User: The target is a bacterial four-helix bundle protein, or possibly one domain of it. Its sequence is: MTNPDKPFNLELRTLQFSKNTINLCKKLIRDRINFKLIEQLISAATSVGANYREANEALSKKDFLYRMKITRKECKESSYWFELIEEANPANKQEINPLLTESQELRNIFTAIIEKTK

The binder is a nanobody, numbered sequentially rather than by an antibody scheme. It starts as: EVQLLESGGGLVQAGDSLRLSCAASGRTFILLTMGWFRQAPGKEREFVAAINLVDDSTYYADSVKGRFTISRDNAKNTVYLQMNSLKPEDTAIYYCAASRDLPTGTVSYAEMYNYWGQGTQVTVSS

Predicted starting complex, target first:
Amino acid sequence: MTNPDKPFNLELRTLQFSKNTINLCKKLIRDRINFKLIEQLISAATSVGANYREANEALSKKDFLYRMKITRKECKESSYWFELIEEANPANKQEINPLLTESQELRNIFTAIIEKTK
Amino acid sequence: EVQLLESGGGLVQAGDSLRLSCAASGRTFILLTMGWFRQAPGKEREFVAAINLVDDSTYYADSVKGRFTISRDNAKNTVYLQMNSLKPEDTAIYYCAASRDLPTGTVSYAEMYNYWGQGTQVTVSS
């Protein structure tokens, strides 16, 4: 391999997004508010990659679009939970913000895929 | 499953033009990138061009920039490679390739591509 710093493909990018979210959540203070927010965030963020992988195995265009729309929905939910976790954890803002941004970028990518897949 | 079928290869003179086609069939809706690689006798397969099927962004190897143009027909799941000002150095088997991923900095890497055609021969005589 002549270029080890290559950008992730989309399957790997969604996996890395999930891994980074898990690692972020391990750093957050363990209180009752964060427990609830983390539960929601992990569920949404890890579902992005899972639903994207399901879309890639679709046998019809209809099923592909259905799964892709779910993938986009999970990106939108992830962004919402990242905003709330940022509010609850201002000391971790520098670590949270890049993942909030990534969730928004992923949402835009999946939106573009949906619009181009007729 | 996805199948790719190249056509349009042949024997031409230096300076001539040729248009290759790659028709995709099967589960084509999962494809996000399509492109072309080539392999000359005794050489490794090299990237030629690719197109992002979502936004139509195009990518070219330096050796073909300005001479080759990649395009697609949205209605037919077909990608074209217009090859102008052909040189003997362009002689190769041209392979169509497709990926379930969007182009990135690895668009030139064969490992990015999940599906491959059988290839079509292009021969440019001097």

Where is the site?

Reply: It spans the target's N-terminal stretch around P7 to E11, a helix and loop region from Y52 to F64, and the C-terminal helix from I109 to T117. All structures and outcomes here are computed predictions, not measurements.

User: Each trial mutates the binder's running best. In CDR1, R27 hydrogen-bonds to the backbone of target N56 and A58 and rests against L59. In CDR2, L53 grazes target K116. Is binding impaired by R27N+L53F?

Reply: Yes, predicted binding falls sharply, and no reliable pose emerges. Asparagine may be too short to reach those backbone groups, though the bulkier F53 could also contribute.

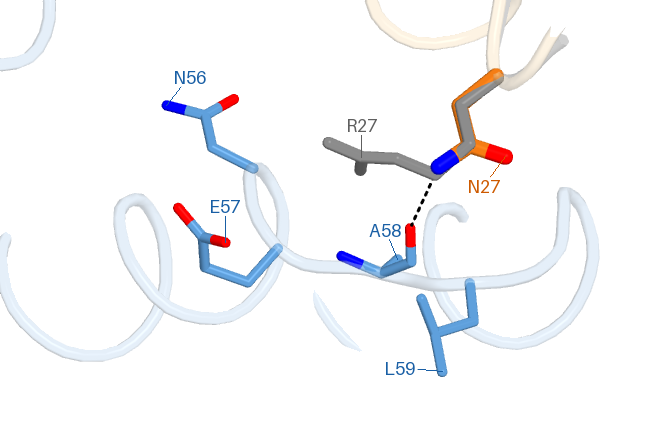
R27N near target N56, A58 and L59, with the old side chain gray, the new one orange and target residues blue. Dashes in these pictures mark polar contacts in a single prediction; the discussion ignores those that don't recur across predictions.

User: Binder F29, in CDR1, lies against target A58, S60, K61 and F64, while Y109 in CDR3 has no lasting contact. Predict the consequence of F29I+Y109I for target engagement.

Reply: Probably weaker engagement, with an uncertain pose. Isoleucine may not cover the surface that the flat ring does, but the two mutations can't be separated.

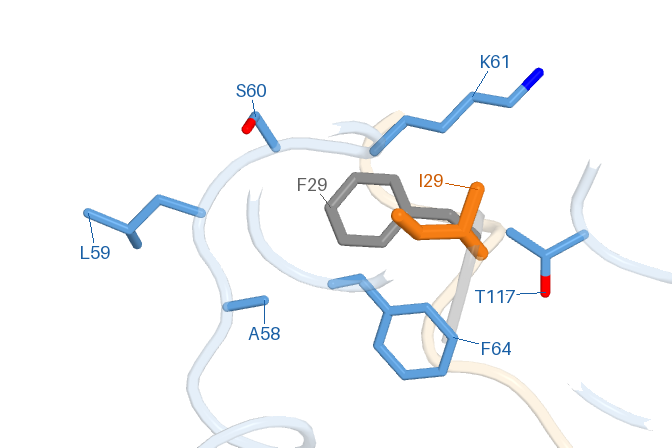
F29I beside target A58, S60, K61 and F64.

User: Binder R27 bonds to the target backbone, and G105 in CDR3 makes no consistent contact. Say whether R27K+G105Q raises binding.

Reply: It doesn't; it lowers predicted binding and leaves the pose unresolved. Lysine keeps the charge but lacks arginine's broad hydrogen-bonding group, and replacing glycine may strain CDR3.

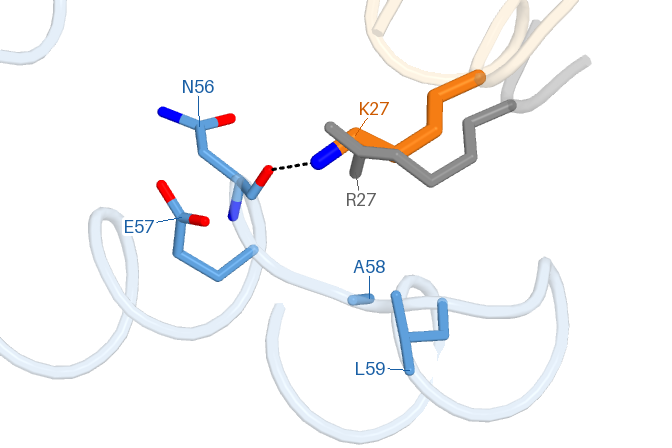
R27K beside target N56, A58 and L59.

User: In CDR2, V54 sits against target A112 and K116. In CDR3, D101 touches target N9 and L10 and hydrogen-bonds to L10's backbone. What does V54G+D101Y do to binding?

Reply: It weakens predicted binding, and the model finds no dependable placement. Glycine gives up a hydrophobic contact, while tyrosine may crowd the target's N-terminal stretch.

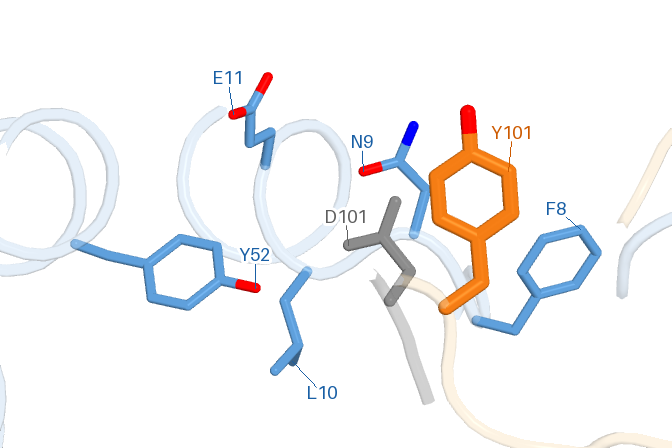
D101Y near target N9, L10 and E11.

User: Binder F29 covers the patch around target F64, and binder Y109 has no regular partner. Is binding impaired by F29H+Y109N?

Reply: Yes, severely in the prediction, with no trustworthy pose. Histidine's smaller, more polar ring may suit this patch poorly, though losing the tyrosine could matter too.

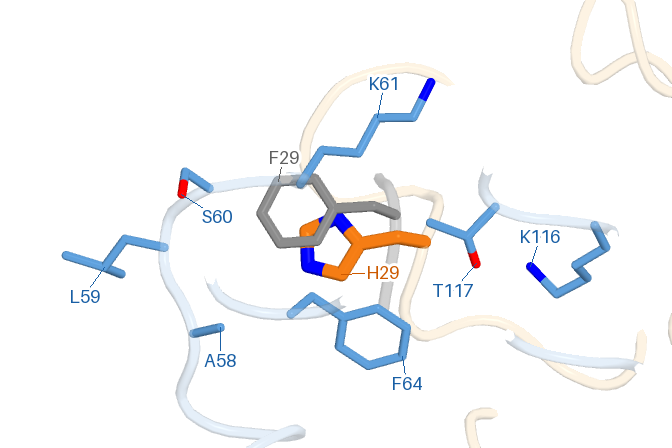
F29H beside target A58, S60, K61 and F64.

User: In CDR3, R100 forms a salt bridge with target E11 and a backbone hydrogen bond to Y52, while D101 bonds to target L10. Predict the consequence of R100L+D101S for engagement.

Reply: Probably weaker engagement, and the pose is unclear. Leucine can't form a salt bridge, and serine may not replace aspartate's hydrogen bonding. Either could be responsible.

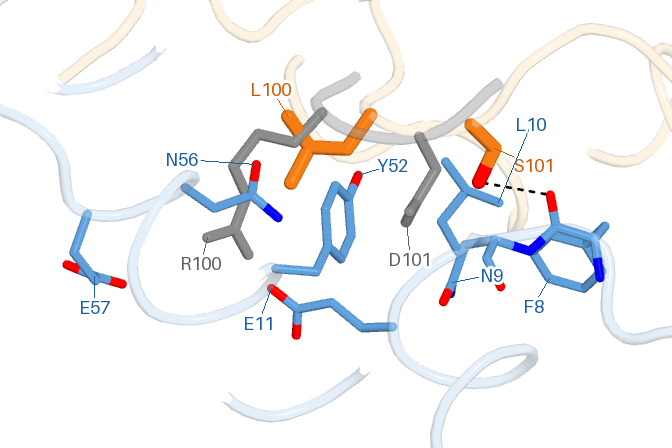
R100L+D101S near target L10, E11 and Y52.

User: In CDR1, L32 leans on target I113. In CDR3, T104 brushes target P7 and F8. Say whether L32G+T104S raises binding.

Reply: It doesn't; predicted binding drops, without a credible pose. Removing leucine's hydrophobic contact seems the likelier cause, since the threonine swap is conservative.

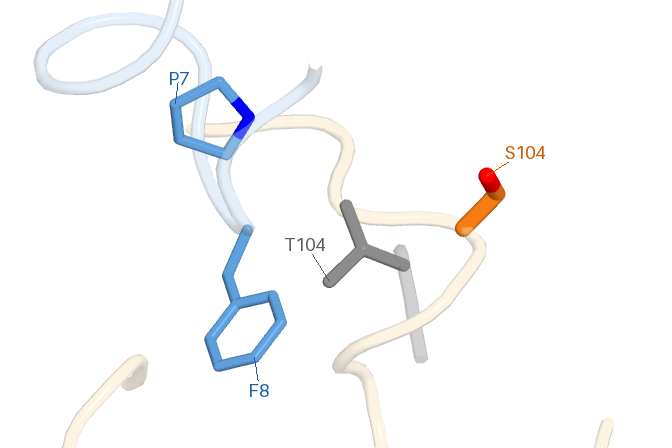
T104S beside target P7 and F8.

User: Binder D101 meets target N9 and L10, and T106 in CDR3 rests on target K6. What does D101N+T106W do to binding?

Reply: It weakens modelled binding, and the pose is again doubtful. Asparagine keeps aspartate's shape but changes its charge and hydrogen bonding, and tryptophan may be too large here.

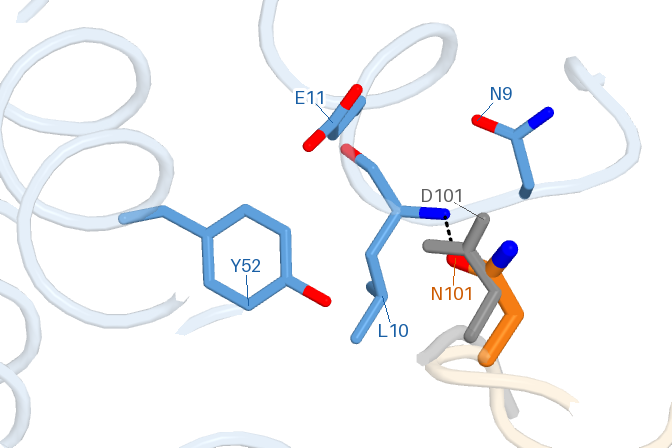
D101N near target N9, L10 and E11.

User: Take the same two residues, facing target N9, L10 and K6. Is binding impaired by D101S+T106H?

Reply: Yes, it's predicted to be impaired, with no settled pose. Every D101 replacement so far accompanies a loss, which suggests aspartate matters, though none comes alone.

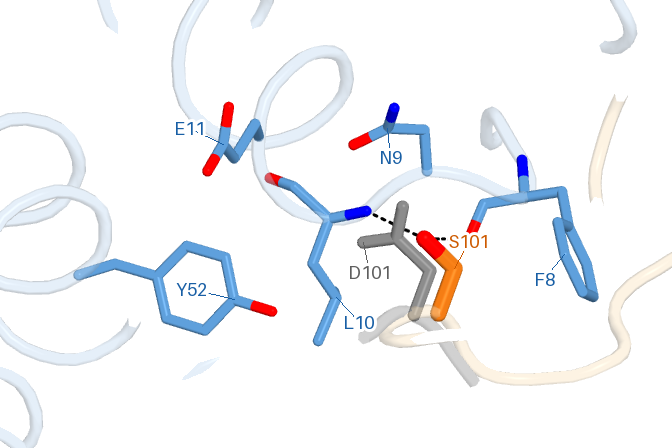
D101S near target N9, L10 and E11.

User: In CDR3, P103 has no stable contact and T106 touches target K6. Predict the consequence of P103L+T106S for engagement.

Reply: Probably much stronger engagement, and this becomes the running best. L103 only skims target F8 and N9, but S106 nestles against F8 and hydrogen-bonds to its backbone, including a backbone-to-backbone bond.

Binder L32 gains contact with target Y52. Binder D101 now touches target E11, despite their like charges. Binder R100 loses its E11 salt bridge, and R27 its bond to N56. Removing proline and a branched side chain may let CDR3 settle along the target's backbone, but neither mutation earns the credit alone.

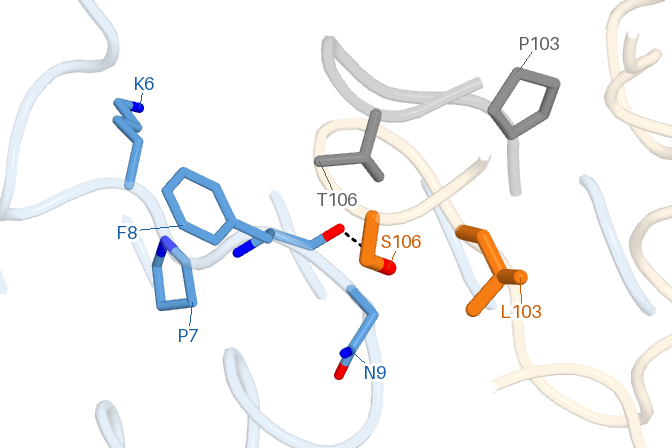
P103L+T106S beside target K6, P7, F8 and N9.

User: In that design's CDR3, L102 lies against target L10 and makes backbone hydrogen bonds with L10 and Y52, while M112 touches target N9. Say whether L102I+M112G raises binding.

Reply: It doesn't; predicted binding is about flat, so the running best stays. I102 keeps the L10 contacts and reaches target I113 but loses the Y52 bond. G112 has no lasting contact. Both changes seem tolerated, unless they offset each other.

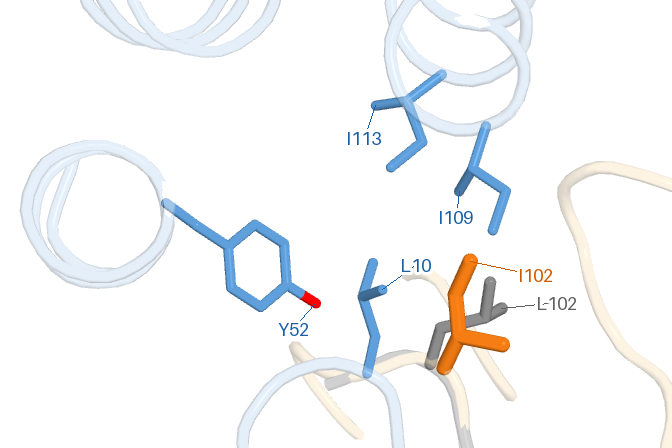
L102I among target L10, Y52, I109 and I113.

User: Binder L32 sits against target Y52 and I113, and L102 bonds to target L10 and Y52. What does L32Q+L102I do to binding?

Reply: It greatly weakens predicted binding. I102 makes the same contacts as in the previous trial, while Q32 trades its packing for a hydrogen bond to target K116. That points to L32Q: a polar bond probably can't replace leucine's fit against two largely nonpolar side chains.

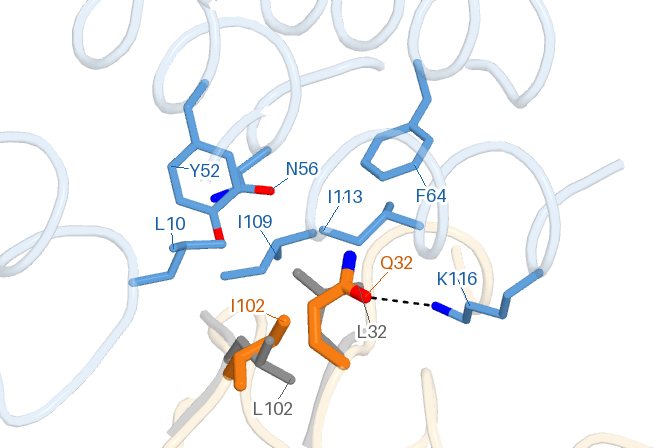
L32Q+L102I near target L10, Y52, I113 and K116.

User: Binder R100 now touches target N56 and forms a salt bridge with E57, and binder Y109 still has no steady partner. Is binding impaired by R100Y+Y109L?

Reply: Not at all; predicted binding is enhanced, making this the running best. Y100 keeps the N56 contact without the salt bridge, and L109 has no regular contact either. Binder R27 regains its bond to target N56, I30 now touches N56, and D101 hydrogen-bonds to target N9. The ring may help neighboring loops settle, though L109 could act indirectly.

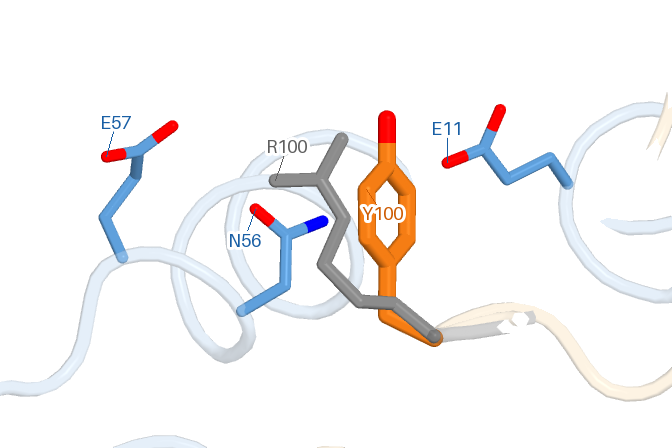
R100Y near target E11, N56 and E57.

User: Binder L102 bonds to target L10 and Y52, and S106 to the backbone of target F8. Predict the consequence of L102F+S106T for engagement.

Reply: Probably much weaker engagement. F102 keeps leucine's contacts and adds target I109. T106 stays against F8 with a hydrogen bond, but the backbone-to-backbone bond disappears. Binder I30 also loses target N56, and D101 its bond to N9. Extra bulk at either position may shift CDR3 out of alignment.

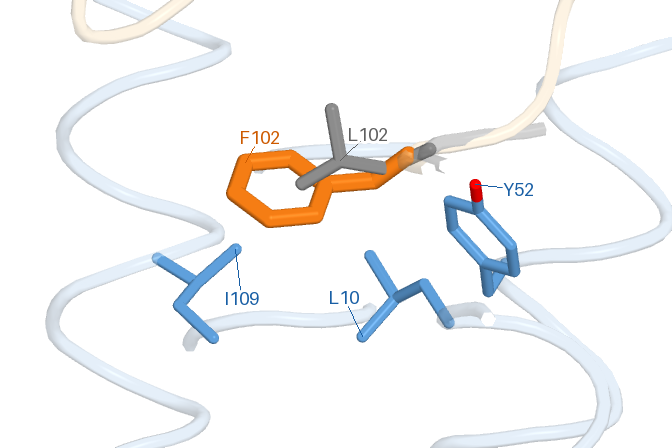
L102F among target L10, Y52 and I109.

User: In CDR1, F29 covers target A58, S60, K61 and F64, and I30 touches N56 and F64. Say whether F29I+I30V raises binding.

Reply: It doesn't; it lowers predicted binding steeply. I29 holds no consistent contact, V30 only grazes target F64, and binder R27 loses its N56 bond. The smaller side chains probably leave this patch underfilled.

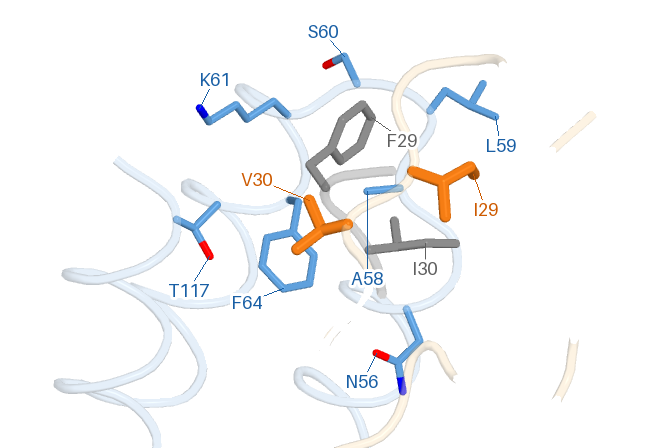
F29I+I30V near target N56, A58, K61 and F64.

User: Binder R27 bonds to the backbone of target N56 and A58. Binder D101 hydrogen-bonds to target N9, Y52 and the backbone of E11. What does R27W+D101I do to binding?

Reply: It weakens predicted binding drastically, leaving no reliable pose. Isoleucine's side chain can't hydrogen-bond, and tryptophan is a poor stand-in for arginine, so both polar anchors are probably lost.

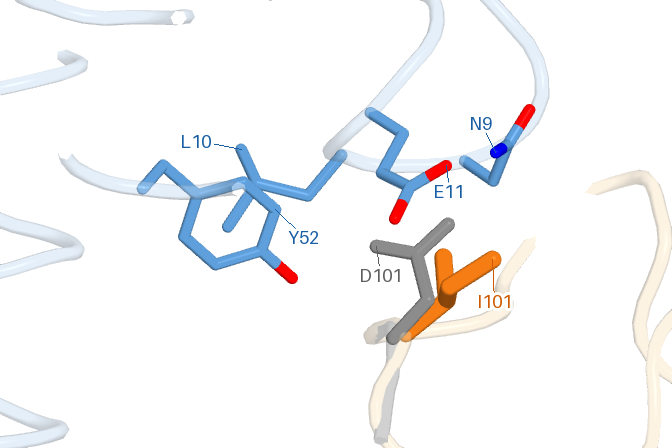
D101I laid onto the earlier design's pose, near target N9, L10, E11 and Y52.

User: Binder R27 holds the backbone of target N56 and A58, and L103 lightly touches target F8 and N9. Is binding impaired by R27F+L103P?

Reply: Yes, heavily in the prediction, and the pose is uncertain. Phenylalanine can't supply arginine's hydrogen bonds, and restoring proline may constrain CDR3.

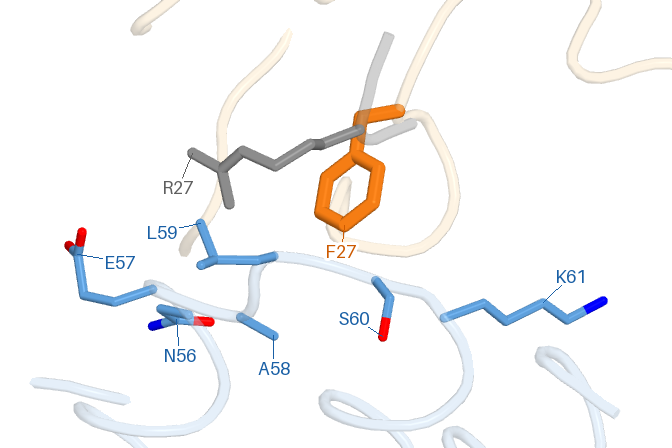
R27F beside target N56, A58 and L59.

User: Which design is best overall?

Reply: The one carrying R100Y+P103L+T106S+Y109L. It is predicted to bind far better than the start, with a confidently modelled interface. Its sequence is: EVQLLESGGGLVQAGDSLRLSCAASGRTFILLTMGWFRQAPGKEREFVAAINLVDDSTYYADSVKGRFTISRDNAKNTVYLQMNSLKPEDTAIYYCAASYDLLTGSVSLAEMYNYWGQGTQVTVSS

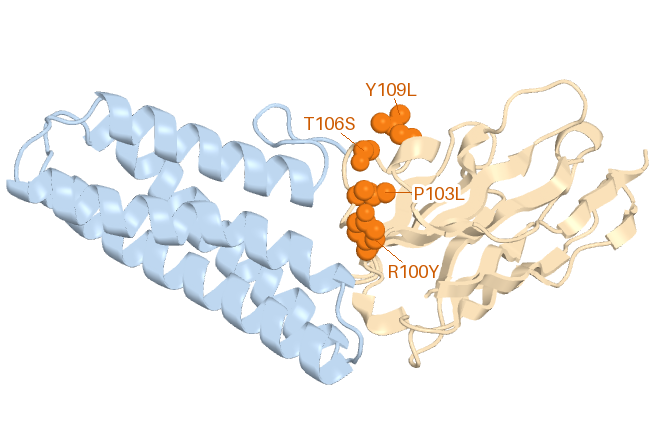
The whole final complex, with the target pale blue, the binder pale orange and side chains that differ from the start as orange spheres.

User: What does this target want from a binder?

Reply: The predictions favor a CDR3 that follows the target's N-terminal backbone, with binder L102 bonding to L10, and T104, G105 and S106 to F8. They favor leucine or isoleucine at binder 102, leucine over proline at 103, and small serine at 106. Binder D101 supplies hydrogen bonds despite the nearby target E11, and Y100 rests against target N56 without needing a salt bridge.

In CDR1, they favor R27 for the backbone of target N56 and A58, aromatic F29 and hydrophobic I30 around target F64, and L32 against target Y52 and I113. In CDR2, V54 adds a nonpolar contact with target A112 and I113.

They argue against replacing binder R27 or D101, shrinking the hydrophobic contacts in CDR1, making position 32 polar, or adding bulk at 102 and 106. Because every trial pairs two mutations, each single-position preference remains an inference.